User: The target is a DNA-binding XRE family transcriptional regulator from Paracoccaceae.

Target sequence: MSLNTLAAGEDELLPADYVNRLLNGENALCVYRDLRGMTQAALAEKAGVNRVTVAEIETGRKQGSVATLRALANALGVSLDDLAD

Starting minibinder: DAEPIFVDAATARRVIRLFRRAQRRNPERRLPAFSLVARPSDGGPYRAFEMDADGRSLREREASREEFAAPFVSRRALRRHLRVLRAALAVLQ

Here is the predicted structure of the unmutated complex.
């Protein structure tokens, strides 16, 4: 079992199933939210953003401002780069 | 040597196919180095795929089960591989 560094940065180990989803083009916000076991509502609340905005970003209807994406990344314990495209 | 990522066979086939197509479309384009170990879907051997530091040679070999060290990939390695995949897709556009 590999150590999982608690959102300490880029060394966090991800289960292969989530890696496969990202490599197959699934939306990063959705995959990381699922990895954290959060609903869209819970993520929105923790990040201080609108729930509809989370849904729209996950479906690709909205790109999200840098500020919005940073808030979501912080709530998920990942970096902005992990959520970008 | 790039940190390997560990994927299923279907994902590996998709990624490697895109890479080979990108290399054929623009042979002079250097693609980023990567290392990928694929778990078999049907009891066949594990496969390893490696792009060298020059970004020109994609090698494939049989890998051992032990090389699929764990069903885990670092976020850093994943981000590198996503950039590689995007670079290949950009060539194909």
């Amino acid at each position: 079992m590999s150590l999982n560094t608690l959102a300490a940065g880029e060394d966090e180990l991800l289960p292969a199933d989530y890696v496969n989803r990202l490599l197959n083009g699934e939306n990063a916000l959705c995959v990381y939210r699922d990895l954290r076991g959060m609903t869209q509502a819970a993520l929105a609340e923790k990040a201080g953003v609108n729930r509809v905005t989370v849904a729209e970003i996950e479906t690709g209807r909205k790109q999200g401002s840098v500020a919005t994406l940073r808030a979501l990344a912080n709530a998920l314990g990942v970096s902005l780069d992990d959520l970008a495209d | 040597d790039a940190e390997p990522i560990f994927v299923d066979a279907a994902t590996a086939r998709r990624v490697i196919r895109l890479f080979r197509r990108a290399q054929r479309r623009n042979p002079e384009r250097r693609l980023p180095a990567f290392s990928l170990v694929a778990r078999p879907s049907d009891g066949g051997p594990y496969r390893a795929f490696e792009m060298d530091a020059d970004g020109r040679s994609l090698r494939e070999r049989e890998a051992s089960r032990e090389e699929f060290a764990a069903p885990f990939v670092s976020r850093r390695a994943l981000r590198r591989h996503l950039r590689v995949l995007r670079a290949a897709l950009a060539v194909l556009q």

Model: None of these binders has been made or assayed, so all structures and binding effects are predictions.

User: What do Val73→Ala, Arg76→Ala and Arg79→His do to the binder?

Model: The mutant ranks worse and has no reliable docked position. In the starting design, Val73 touches target Val19, Arg76 forms a salt bridge with target Asp11, and Arg79 pairs with target Glu10 and Asp82. Losing positive charge against this acidic surface may be the cost, though the changes cannot be separated. The starting design remains the parent sequence.

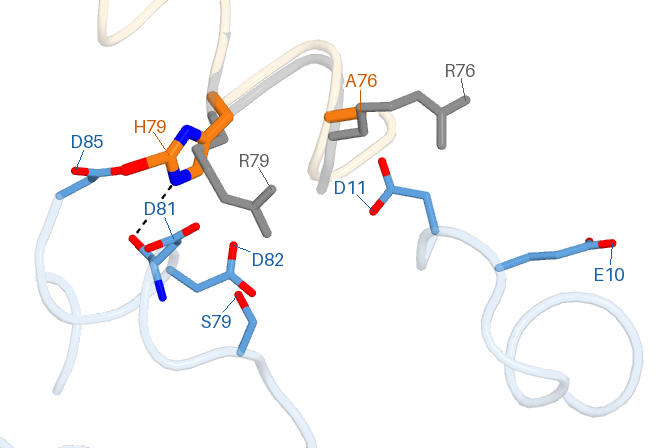
Arg79→His and Arg76→Ala near target Glu10, Asp11 and Asp82, with old side chains gray, new ones orange and target residues blue. Throughout, dashed lines are the polar contacts of just the one model drawn; the description keeps to bonds found in a majority of the models.

User: And Val73→Ser alone?

Model: Predicted affinity rises sharply, making this the parent sequence. The loop residue keeps its backbone hydrogen bond to target Leu14 but stops touching target Val19. Elsewhere, binder Thr11 settles against target Asn20, while binder Pro71 loses its bond to target Ala16. A small polar side chain may let the loop sit more comfortably.

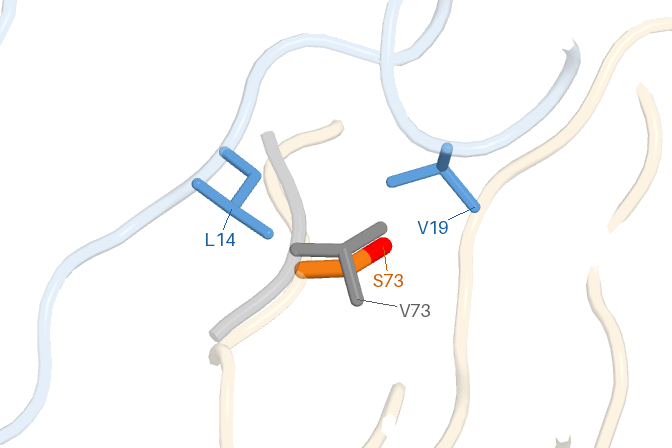
Val73→Ser beside target Leu14 and Val19.

User: How about Asp8→Gly with Arg14→Glu?

Model: The pair comes out far behind in the prediction, with no dependable binding mode. In the parent sequence, Asp8 on the first strand hydrogen-bonds to target Asn20, and Arg14 on the first helix does so to target Asn24. Removing one side chain and reversing the other's charge plausibly undoes this polar patch.

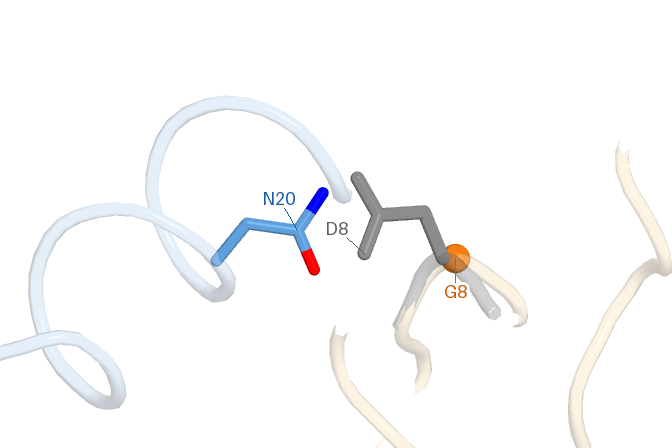
Asp8→Gly near target Asn20, with the mutant laid onto the parent's pose.

User: What happens with Ser74→Pro?

Model: It ranks much worse, and its placement on the target is uncertain. Ser74, just before the binder's second helix, hydrogen-bonds to target Asp11. Proline cannot donate that bond and restricts the backbone, either of which could matter in this version of the loop.

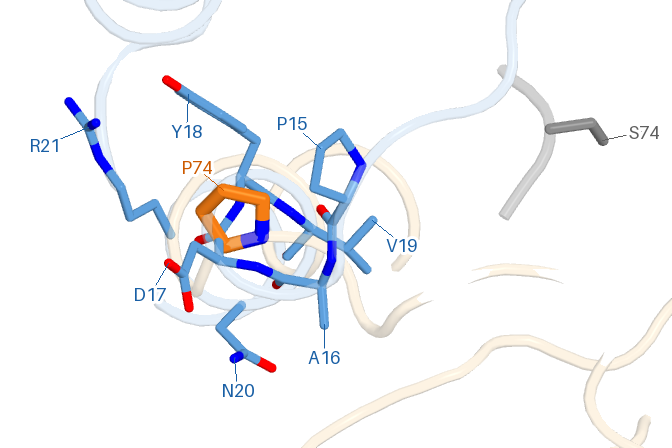
Ser74→Pro, laid onto the parent's pose, with target residues Pro15 through Arg21.

User: What about Ala53→Pro plus Ser73→Val?

Model: The predicted effect is strongly negative. Binder position 53 has no lasting target contact either way. Val73 regains its contact with target Val19, while binder Asp8 and Thr11 each loosen their hold on target Asn20. This fits the earlier preference for serine over valine, although the proline may contribute.

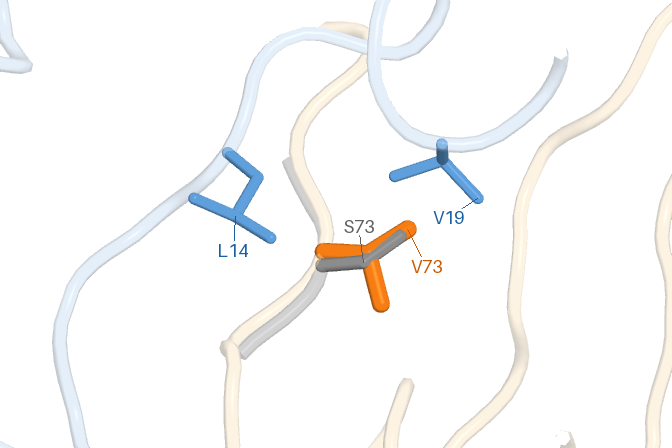
Ser73→Val beside target Leu14 and Val19.

User: And Ser73→Thr with Leu78→Val?

Model: This mutant ranks better and becomes the parent sequence. Thr73 preserves the backbone bond to target Leu14 and, like serine, carries a hydroxyl. On the second helix, Val78 still rests on target Val19 and Leu22 but no longer reaches Leu23. The shorter side chain may fit that hydrophobic patch more snugly, but neither change is seen alone.

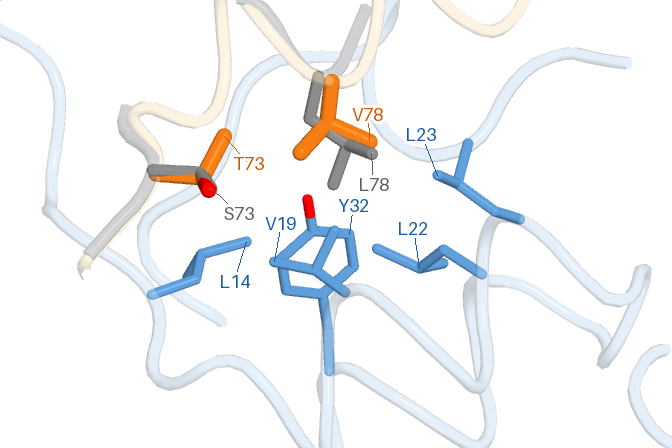
Leu78→Val and Ser73→Thr among target Leu14, Val19, Leu22 and Leu23.

User: What comes of Thr73→Leu, Arg76→Lys and Arg86→Tyr?

Model: Predicted affinity falls steeply, and no convincing complex emerges. In the parent sequence, Thr73 and Arg76 bond through their backbones to target Leu14 and Asp11 respectively, while Arg86 only grazes target Asp85. A bulky leucine might crowd the loop, though the other changes could share the blame.

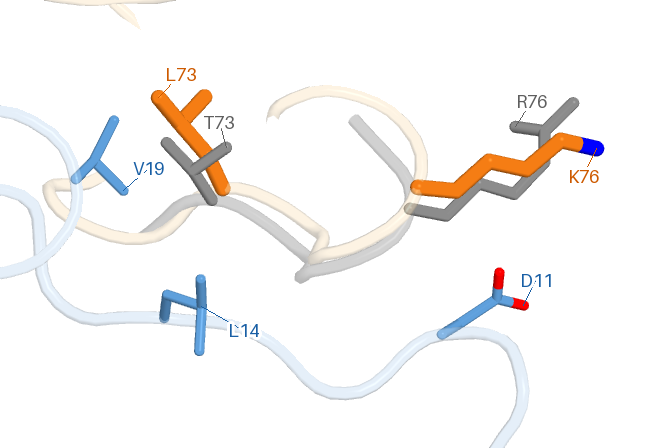
Thr73→Leu and Arg76→Lys near target Asp11, Leu14 and Val19.

User: How do Val15→Pro, Ala48→Val and Ser74→Pro fare?

Model: They come out ahead in the prediction, and all carry into the new parent sequence. Pro74 keeps serine's contact with target Asp11 and adds Leu13. Binder Val7 and His81 now touch target Val19 and Leu23 respectively. Binder positions 15 and 48 make no steady target contact, so any influence is probably through the fold. Since Ser74→Pro alone ranks much worse in an earlier parent, its effect seems to depend on the surrounding sequence.

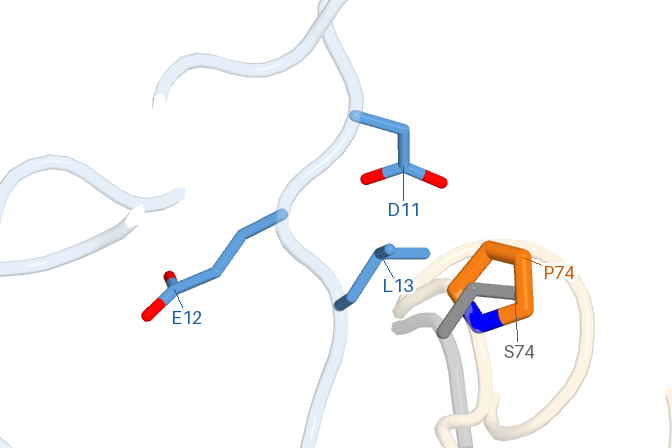
Ser74→Pro beside target Asp11, Glu12 and Leu13.

User: What about Phe6→Tyr and Ile16→Ala?

Model: The mutant ranks worse. Either aromatic residue at binder position 6 only brushes target Ala16 and Val19, and binder position 16 stays off the interface, so the contacts offer no explanation. Trimming the isoleucine might weaken the binder's own packing.

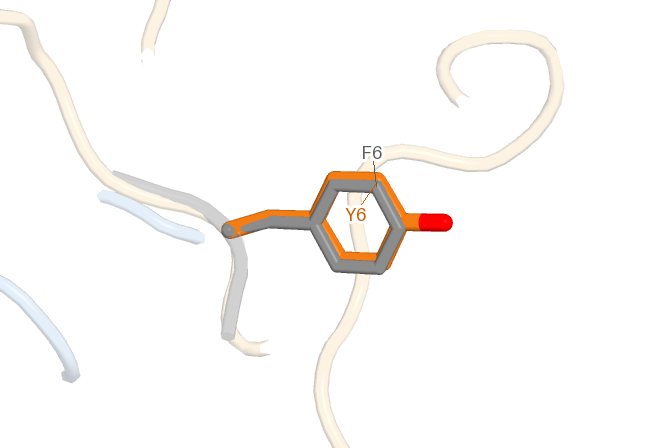
Phe6→Tyr, with no target residue close enough to draw.

User: And Arg14→Leu, Phe72→Glu and Arg79→Lys?

Model: These fall far behind in the prediction, leaving the docking unresolved. The parent's Phe72 lies across target Leu13, Leu14 and Pro15, a nonpolar stretch ill suited to glutamate. Arg79 pairs with target Asp82, which lysine could in principle still do, and Arg14 hardly reaches target Asn24. Phe72→Glu is the likeliest cause, but it is not isolated.

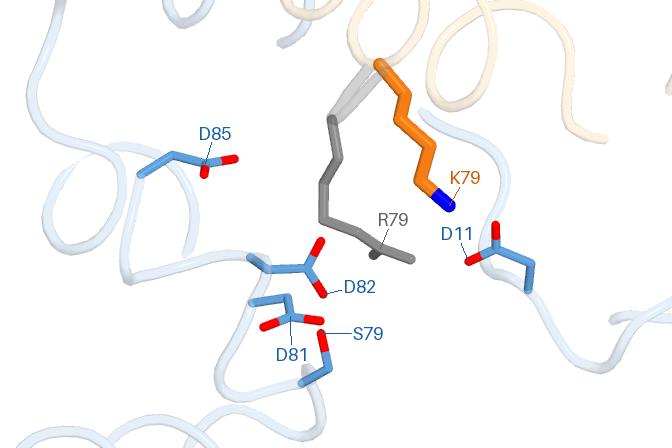
Arg79→Lys near target Asp81 and Asp82, with the mutant laid onto the parent's pose.

User: What do Ala2→Val and Ala87→Arg do?

Model: Predicted affinity is essentially unchanged, and the parent sequence stays. Neither binder position, one in the opening loop and one late in the second helix, engages the target steadily before or after.

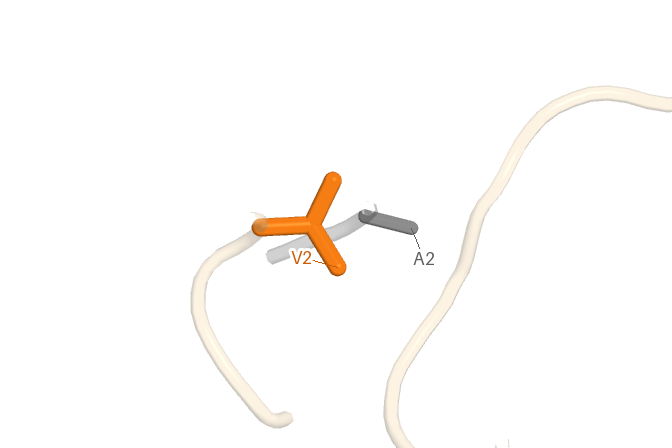
Ala2→Val, with no target residue near enough to show.

User: How about Thr73→Ala, Arg75→Lys and Arg86→Ala?

Model: The predicted effect is negative. Ala73 retains the backbone bond to target Leu14, and Ala86 gives up only a glancing contact with target Asp85. Lys75 keeps arginine's salt bridges to target Glu12 and Asp82 and adds Asp11, but loses contact with target Val78. Arginine's broad, flat tip may fill this site better, though the lost hydroxyl at 73 could also count.

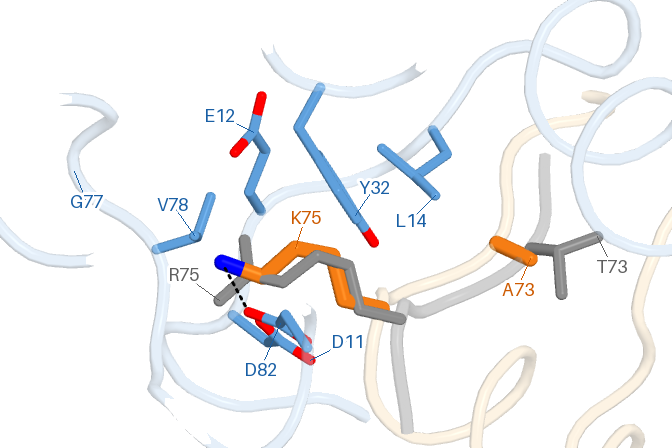
Arg75→Lys and Thr73→Ala with target Glu12, Leu14, Tyr32, Val78 and Asp82.

User: And Ile16→Ala with Ala87→Arg?

Model: It ranks far worse, although neither binder position holds a steady target contact. Ala87→Arg also appears in a neutral mutant, whereas both mutants with Ile16→Ala lose ground. That suggests Ile16 supports the binder's fold from the first helix.

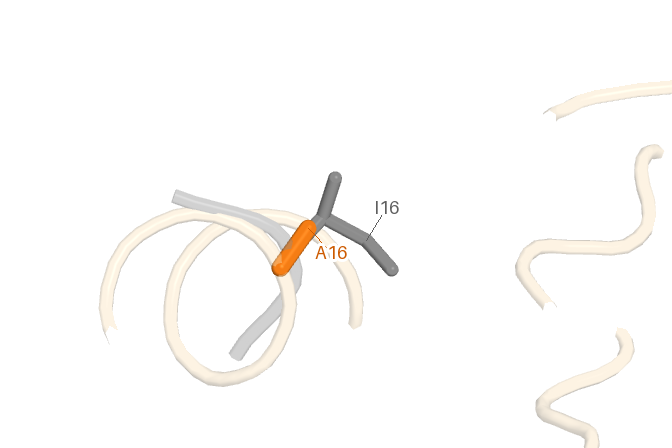
Ile16→Ala, with no target residue within drawing range.

User: What happens with Ile5→Val and Asp8→Glu?

Model: Predicted affinity drops substantially. Binder position 5 only skims target Val19 and Leu23 in either form. Glu8 keeps the backbone bond to target Asn20 but loses aspartate's side-chain hydrogen bond, and neighboring Val7 leaves target Val19. The longer side chain may shift the strand.

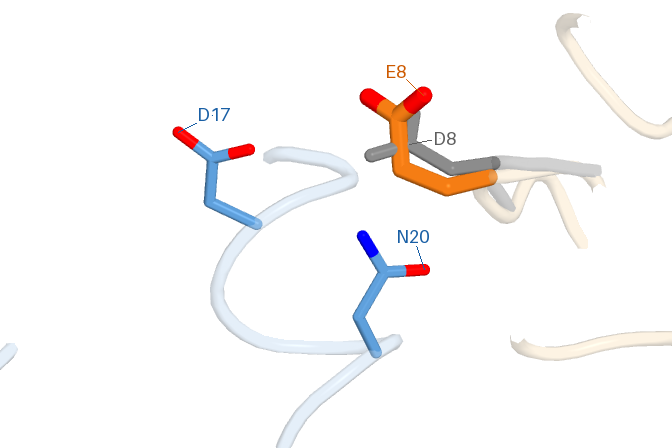
Asp8→Glu near target Asp17 and Asn20.

User: What about Phe72→Trp with Arg75→Asp?

Model: The mutant ranks much worse, with no trustworthy bound arrangement. Aspartate puts negative charge where Arg75 pairs with target Glu12 and Asp82, so repulsion is likely. Tryptophan may also be too large for Phe72's place on target Leu13, Leu14 and Pro15.

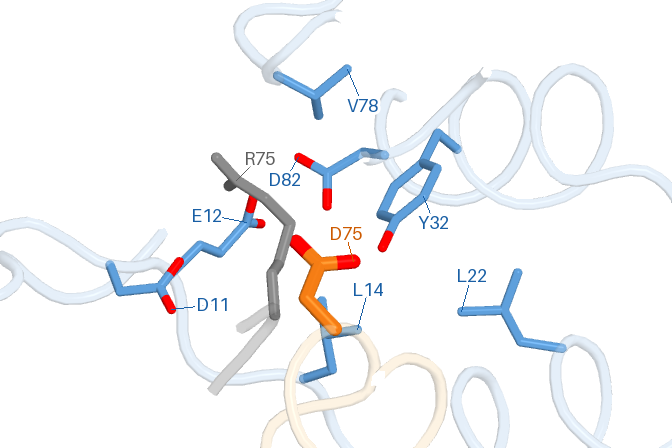
Arg75→Asp, laid onto the parent's pose, near target Glu12, Tyr32 and Asp82.

User: And Asp8→Glu by itself?

Model: The predicted effect is strongly negative. Again the side-chain bond to target Asn20 disappears and binder Val7 loses target Val19, even though Glu8 now avoids the like charge of target Asp17. This change alone is enough for a large loss, suggesting that aspartate's length matters here.

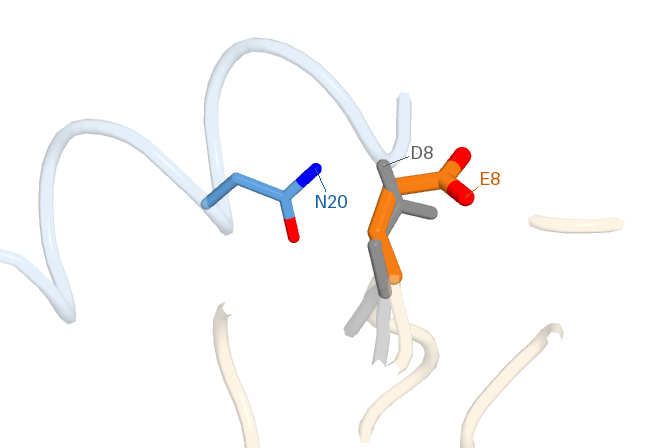
Asp8→Glu beside target Asn20.

User: Which design comes out best, and what does this target want?

Model: The best carries Val15→Pro, Ala48→Val, Val73→Thr, Ser74→Pro and Leu78→Val. It ranks far better than the start, with a confidently predicted interface.

Final sequence: DAEPIFVDAATARRPIRLFRRAQRRNPERRLPAFSLVARPSDGGPYRVFEMDADGRSLREREASREEFAAPFTPRRAVRRHLRVLRAALAVLQ

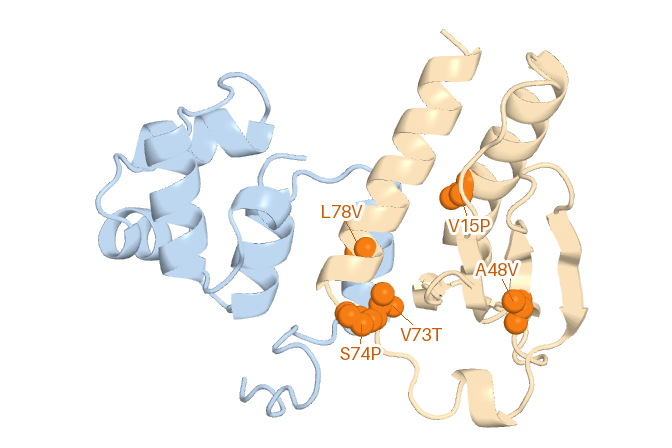
The final complex, with the target pale blue, the binder pale orange and side chains differing from the start as orange spheres.

The predictions favor positive charge facing the target's acidic surface: binder Arg75 against Glu12 and Asp82, Arg76 against Asp11, and Arg79 against Asp82. They also favor nonpolar cover, with binder Phe72 on target Leu13 through Pro15, and binder Val7, Val78 and Leu82 on the patch formed by target Val19, Leu22 and Leu23.

Binder position 73, whose backbone bonds to target Leu14, does best with serine or threonine, and Pro74 suits only the later of the two sequence contexts examined. At target Asn20, the predictions favor short hydrogen-bonding partners, binder Asp8 and Thr11.

The clearest change to avoid is lengthening Asp8 to glutamate. Combined changes also argue, less directly, against acidic residues at binder positions 72 and 75, leucine at 73, replacing the interface arginines, and shrinking Ile16.